# Designing a minibinder against glycine cleavage system H protein

Target, a bacterial glycine cleavage system H protein: MNFPENLLYASSHEWAQVSGTEATVGITEYAQSELGDIIFVELPSAGKKVEAGKPFGSIEAVKTVSDLYAPFSGEITAVNEKLKDEPELINKDCYGGGWIVKIKISDMSAKDKLLPAKVYRESIAH

Starting design, an 81-residue minibinder with three helices: SKSPYQIVRNRLTRFVNKLVREMPEAADEYRAILRELDEEIARMERAGAPEAEVMQAGRRALRRLVRVIERVEAERAARAQ

Here is the predicted structure of the unmutated complex.
């Protein structure tokens, strides 16, 4: 199972790739494997304000619905519109083409609450 | 960009096509659920139903599909014993 070292991880299983004040956000290989086939996604519009640790959208898989929690407070600047028609990109390429939103970060202190890959990997091993 | 009516219809159609390939035992049931959803969405589209109601219709159809999937899985497990 892959845990890219360049990403930060939430305990709710979102990953964040931080570049300056922008975060690209998706869900981990572990999360998508636990969900199984993803049938629907509910995504915000660009321009929406989000708060770290609060839901910004949802994923509906065959067996369950899971909220997506924002790893950072800020504003949604981009949404992966392909996921509306091809949500299986999350199952096939969760770290690449399966990215979900981009956030312009308003509070960088949330970065300190996210996990490096080693810590995240250990957290799901039990 | 596609309308919510098209999005829900397309997603459930693709999922049912997958189920028919993988679980042909219940193909008629999966197709019947999809036909009923298609009819419901067509009525909702004519009525201008909001996206939230269209999404709820898709979720109801998905729950119906899951019940059939679980029955097929149980039947397969029983046969494997």
């Amino acid at each position: 199972m892959n845990f890219p070292e360049n990403l930060l991880y939430a305990s709710s299983h979102e990953w964040a790739q931080v570049s300056g004040t922008e975060a690209t956000v998706g869900i981990t290989e572990y999360a998508q494997s636990e969900l199984g086939d993803i049938i629907f996604v509910e995504l915000p519009s660009a321009g929406k304000k989000v708060e770290a640790g609060k839901p910004f959208g949802s994923i509906e898989a065959v067996k369950t619905v899971s909220d997506l929690y924002a790893p950072f407070s800020g504003e949604i600047t981009a949404v992966n519109e392909k996921l509306k028609d091809e949500p299986e990109l999350i199952n096939k390429d969760c770290y690449g083409g399966g990215w979900i939103v981009k956030i312009k970060i308003s509070d960088m202190s949330a970065k300190d609450k996210l996990l490096p890959a080693k810590v995240y990997r250990e957290s799901i091993a039990h | 960009s596609k309308s919510p009516y098209q999005i829900v219809r397309n997603r459930l159609t693709r999922f049912v096509n997958k189920l028919v390939r993988e679980m042909p035992e219940a193909a008629d049931e999966y197709r019947a659920i999809l036909r009923e959803l298609d009819e419901e969405i067509a009525r909702m589209e004519r009525a201008g139903a909001p996206e939230a109601e269209v999404m709820q219709a898709g979720r109801r159809a998905l729950r119906r599909l899951v019940r059939v999937i679980e029955r097929v899985e149980a039947e397969r497990a029983a046969r494997a014993q």

The site centers on the target's hydrophobic strand residues Ile39 and Phe40, with Val62 in a nearby loop. Around them lie the acidic Asp37, Glu42 and Glu60, and a mostly helical stretch carrying Lys84, Asp85, Pro87 and Glu88. The binder meets this surface mainly through helices 1 and 3.

All structures and outcomes here are computed predictions, not experimental findings. Each mutant is compared with the baseline, meaning the best design so far.

## 1. Leu12Val

Binder Leu12, in helix 1, rests against the target's Phe40. Valine here is inferior by the score. The mutant has no reliably predicted placement on the target, perhaps because the shorter, β-branched side chain reaches the ring poorly and suits a helix less well.

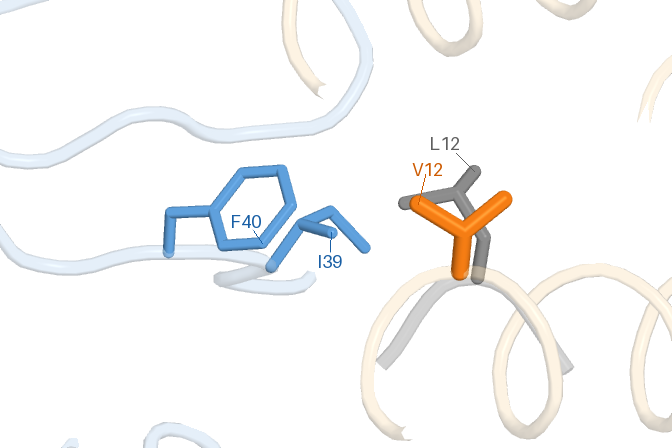
Leu12Val near target Ile39 and Phe40, with the old side chain in gray, the new one in orange and target residues in blue. Here and below, any dashes link polar atoms that lie close in one sampled model; the text counts only contacts that most of the models share.

## 2. Gly58Trp

In binder helix 3, Gly58 only grazes target Phe40. The tryptophan mutant scores as inferior, and its binding mode is uncertain. A likely explanation is that the large indole ring has too little room here.

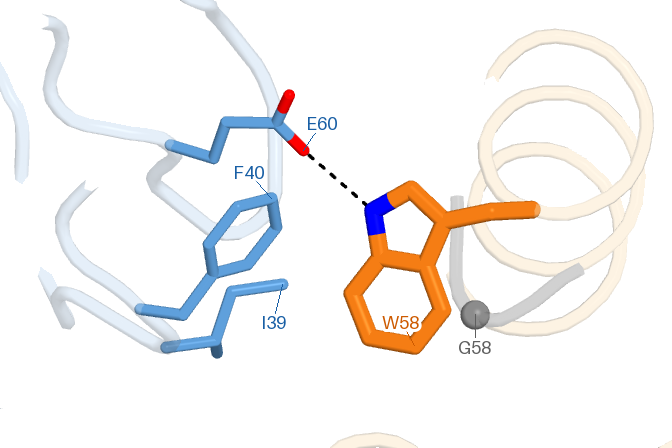
Gly58Trp beside target Ile39, Phe40 and Glu60.

## 3. Gln6Glu

Binder Gln6 sits in helix 1 without a lasting target contact. With glutamate, the score is essentially unchanged, so the baseline stays. The new residue also finds no partner. Binder Arg11 stops packing against target Asp85, apparently at little cost.

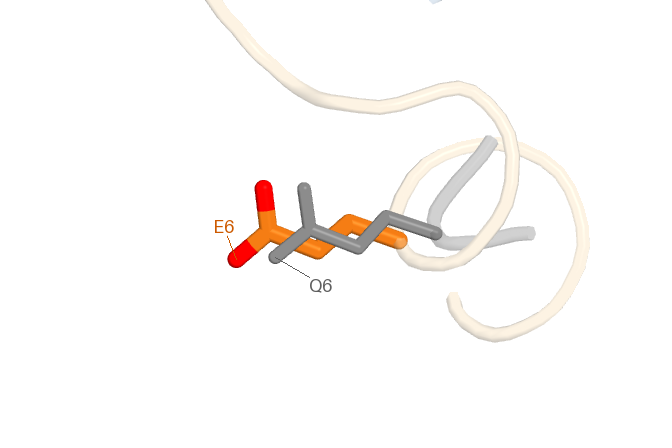
Gln6Glu, with no target residue close enough to draw.

## 4. Glu70Lys

This change reverses the charge of binder Glu70, a helix 3 residue with no persistent target contact. The mutant scores about level with the baseline and is not kept. Lys70 does not engage the target either. Elsewhere, binder Ile7 loses its contact with target Lys84, while binder Arg11 loses its hydrogen bond to the target's Ile39 backbone and its packing against Asp85.

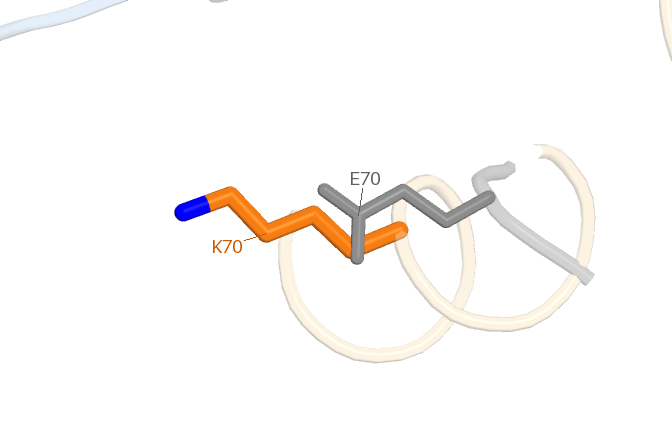
Glu70Lys, with no target residue in drawing range.

## 5. Arg59Ala

From helix 3, binder Arg59 forms salt bridges with target Glu42 and Glu60 and lies against the latter. By the score, alanine is inferior. No dependable complex emerges, plausibly because a methyl group supplies neither the reach nor the charge to meet those carboxylates.

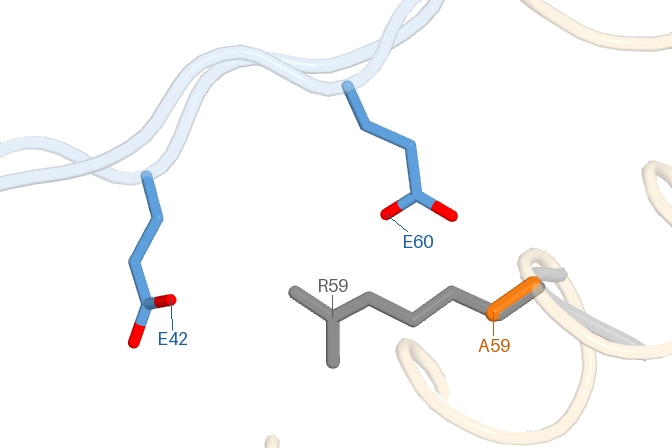
Arg59Ala overlaid on the earlier design's pose, with target Glu42 and Glu60.

## 6. Phe15Ile

Binder Phe15, in helix 1, covers target Ile39 and Val62. Changing it to isoleucine gives an inferior score and leaves the docking unresolved. Both residues are hydrophobic, which suggests that the ring's size and flat shape matter.

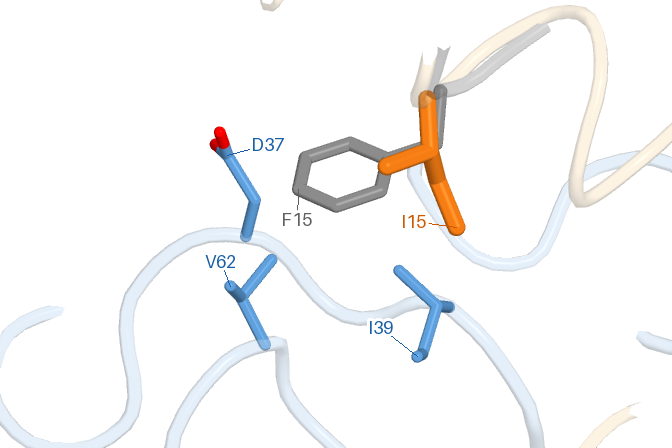
Phe15Ile with target Asp37, Ile39 and Val62.

## 7. Arg46Glu

Binder Arg46 lies in helix 2 and has no regular partner on the target. Glutamate makes little difference to the score and is not carried forward. It gains no contact, as expected for a position outside the interface.

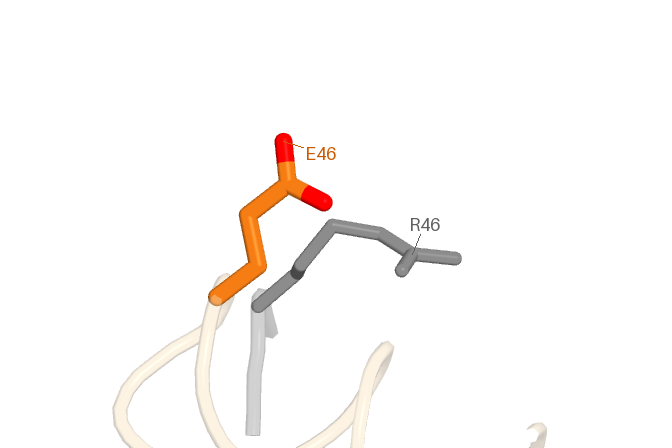
Arg46Glu, with no target residue near enough to show.

## 8. Arg11Lys

Binder Arg11, in helix 1, hydrogen-bonds to the backbone of target Ile38 and Ile39. It also packs against the target's Phe40, Asp85 and Pro87 and forms a salt bridge with Glu88. Lysine proves inferior by the score, with no trustworthy bound arrangement. Positive charge alone seems insufficient, possibly because lysine cannot reproduce arginine's spread of hydrogen bonds.

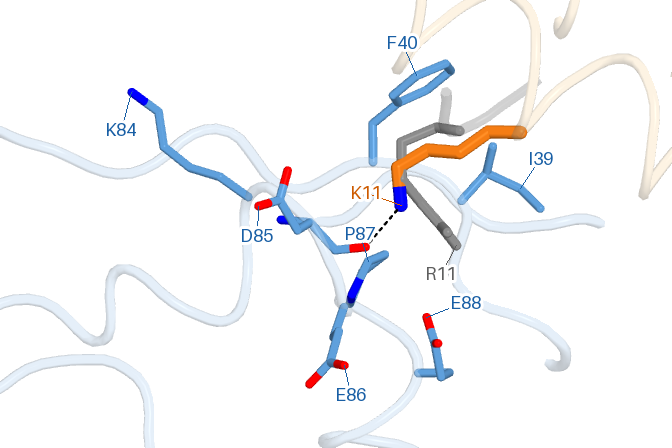
Arg11Lys among target Ile39, Phe40 and Lys84 through Glu88.

## 9. Lys2Glu

In the binder's N-terminal loop, Lys2 leans on target Asp85 and forms a salt bridge with it. The score rates glutamate inferior, and the binder's placement becomes unclear. Putting a negative charge beside Asp85 probably turns attraction into repulsion.

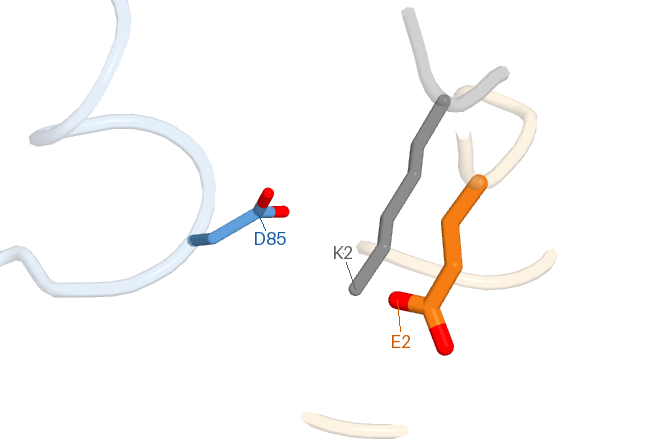
Lys2Glu next to target Asp85.

## 10. Arg11Ile

This change puts isoleucine in place of binder Arg11, which bonds to the target's backbone and Glu88 while lying against Phe40, Asp85 and Pro87. The mutant is far superior by the score and becomes the baseline.

Ile11 packs against target Ile39, Phe40, Asp85 and Pro87. Binder Phe15 also gains contact with target Asp37, and binder Arg59 with target Phe40. The likely reading is that this largely nonpolar spot prefers a compact hydrophobic side chain. Burying a charge is costly, and arginine's hydrogen bonds may repay only part of that cost, lysine's even less. Isoleucine avoids the penalty.

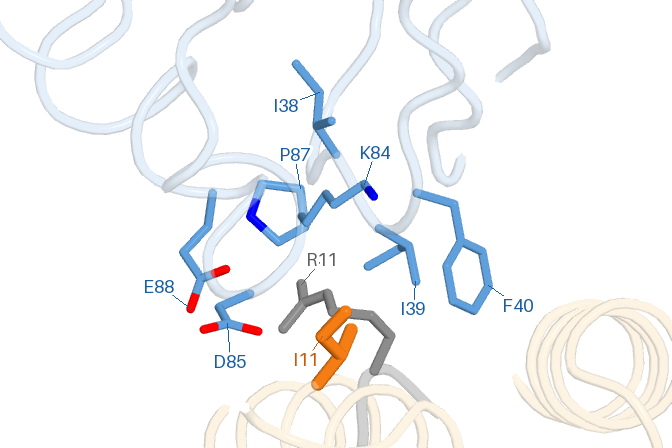
Arg11Ile among target Ile38, Ile39, Phe40, Lys84, Asp85, Pro87 and Glu88.

## 11. Val72Thr

Binder Val72, in helix 3, makes no sustained target contact. Threonine roughly ties with the Arg11Ile baseline and is not adopted. It is similar in size and likewise stays off the target, which probably explains the tolerance.

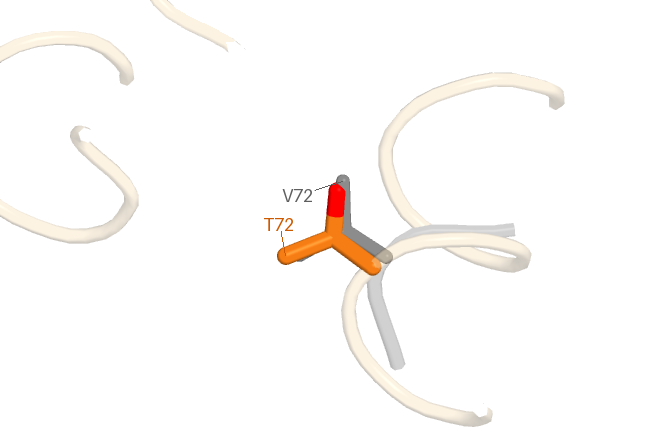
Val72Thr, with no target residue close enough to appear.

## 12. Arg14Thr

In helix 1, binder Arg14 hydrogen-bonds to the backbone of target Asp85 and pairs with target Glu88. The threonine mutant's score is far inferior. Thr14 holds no steady contact, presumably because it is uncharged and too short to reach either partner. With Arg11 already replaced, this removes the remaining salt bridge to Glu88.

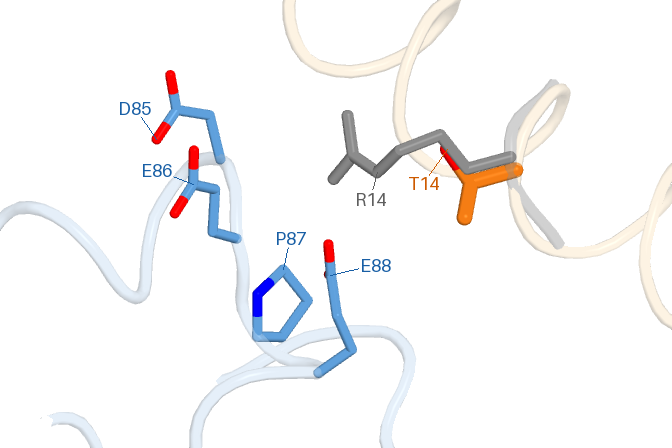
Arg14Thr facing target Asp85, Glu86, Pro87 and Glu88.

## 13. Arg59Leu

In the current baseline, binder Arg59 lies against target Phe40 and Glu60 and forms a salt bridge with Glu60. Leucine comes out far inferior by the score, and no convincing complex is predicted. Together with the alanine result, this suggests that the position needs length and positive charge, which nonpolar bulk cannot replace.

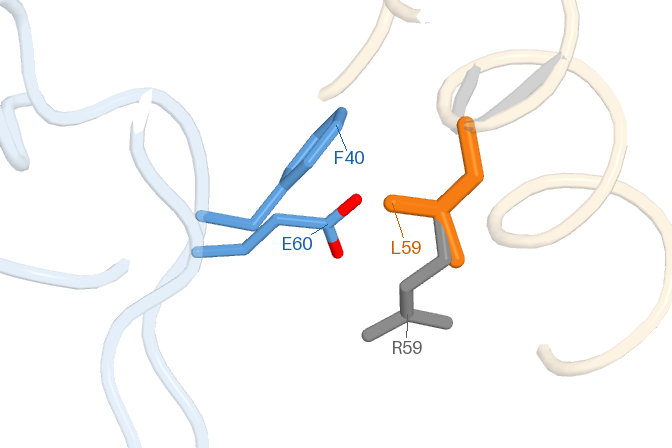
Arg59Leu overlaid on the earlier design's pose, with target Phe40 and Glu60.

## 14. Leu62His

Binder Leu62, in helix 3, nestles against target Ile39, Phe40 and Glu60. Histidine is inferior by a wide margin in the score. The bound geometry is uncertain, but a rigid, polar imidazole is probably a poor match for the hydrophobic center of the site.

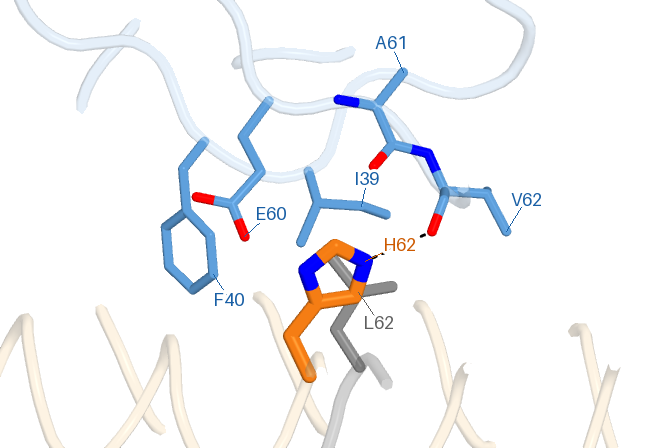
Binder change Leu62His with target Ile39, Phe40, Glu60, Ala61 and Val62.

## 15. Met55Ile

Binder Met55 reaches from helix 3 to target Phe40. By the score, the isoleucine mutant is far inferior. Ile55 has no lasting target contact, and binder Ile11 also loses its packing against target Phe40 and Asp85. Methionine's long, flexible chain seems both to reach the ring and to help seat the neighboring helix.

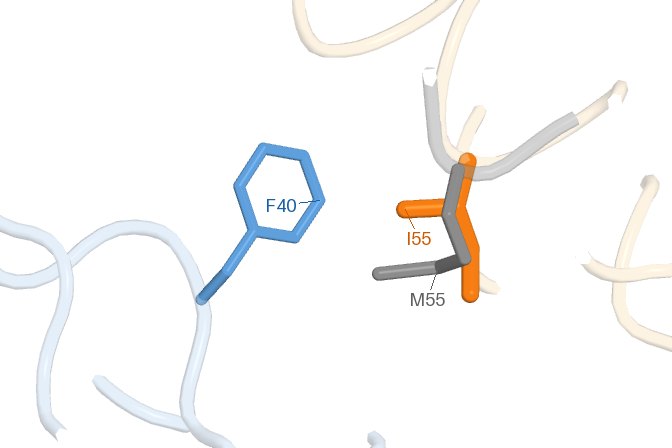
Met55Ile beside target Phe40.

## 16. Lys2Pro

In this baseline, binder Lys2 only brushes target Asp85. Proline yields an inferior score. It touches Asp85 just as lightly, so the contacts do not explain the difference. Loss of a loose charge attraction would fit both this mutant and Lys2Glu.

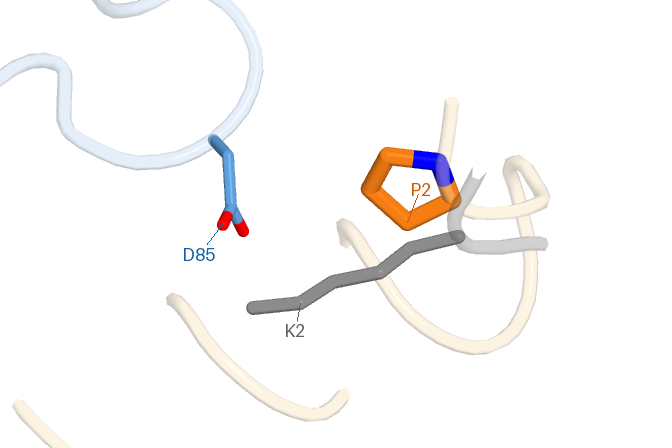
Lys2Pro near target Asp85.

## 17. Glu70Lys

Binder Glu70, still without a steady target contact, is changed to lysine, now alongside Ile11. The mutant is superior by the score and becomes the baseline. Lys70 gains no target partner, so direct contacts offer no explanation. A more positive binder may suit this acidic site, but the same change is neutral in the starting design, so any such benefit appears to depend on context.

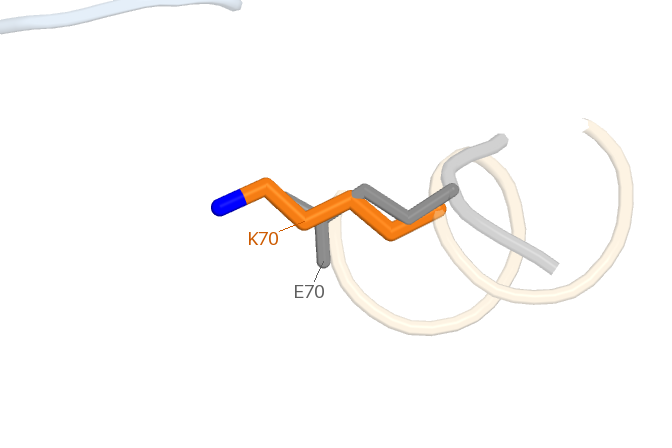
Glu70Lys, with no target residue near enough to be drawn.

## What the target wants

The best design carries Arg11Ile and Glu70Lys and is far superior to the start by the score.

Final sequence: SKSPYQIVRNILTRFVNKLVREMPEAADEYRAILRELDEEIARMERAGAPEAEVMQAGRRALRRLVRVIKRVEAERAARAQ

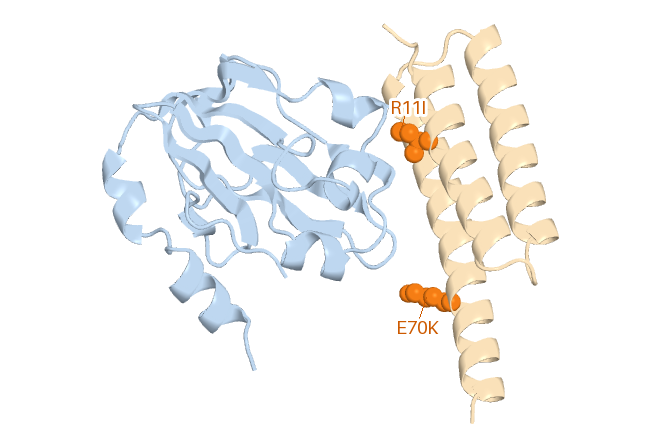
The final complex, with the target in pale blue, the binder in pale orange and the changed side chains, Ile11 and Lys70, as orange spheres.

The predictions favor a closely fitted hydrophobic center over the target's Ile39, Phe40, Val62 and Pro87. On the binder, that means compact isoleucine at 11, leucines at 12 and 62, an aromatic ring at 15 and flexible methionine at 55, with glycine preferred to a bulky ring at 58.

Around that center, they favor long, positive side chains: binder Arg14 for target Glu88, binder Arg59 for target Glu42 and Glu60, and binder Lys2 for target Asp85. The final model also pairs binder Lys18 with target Asp37 and binder Glu51 with target Lys84, though no mutant tests these. Away from the interface, binder positions 6, 46 and 72 tolerate the changes tried, and Lys70 is favored once Ile11 is present.

For predicted binding, avoid shortening or crowding the hydrophobic contacts, placing charged or polar groups at binder positions 11 and 62, and removing the positive charges that meet the target's acidic rim.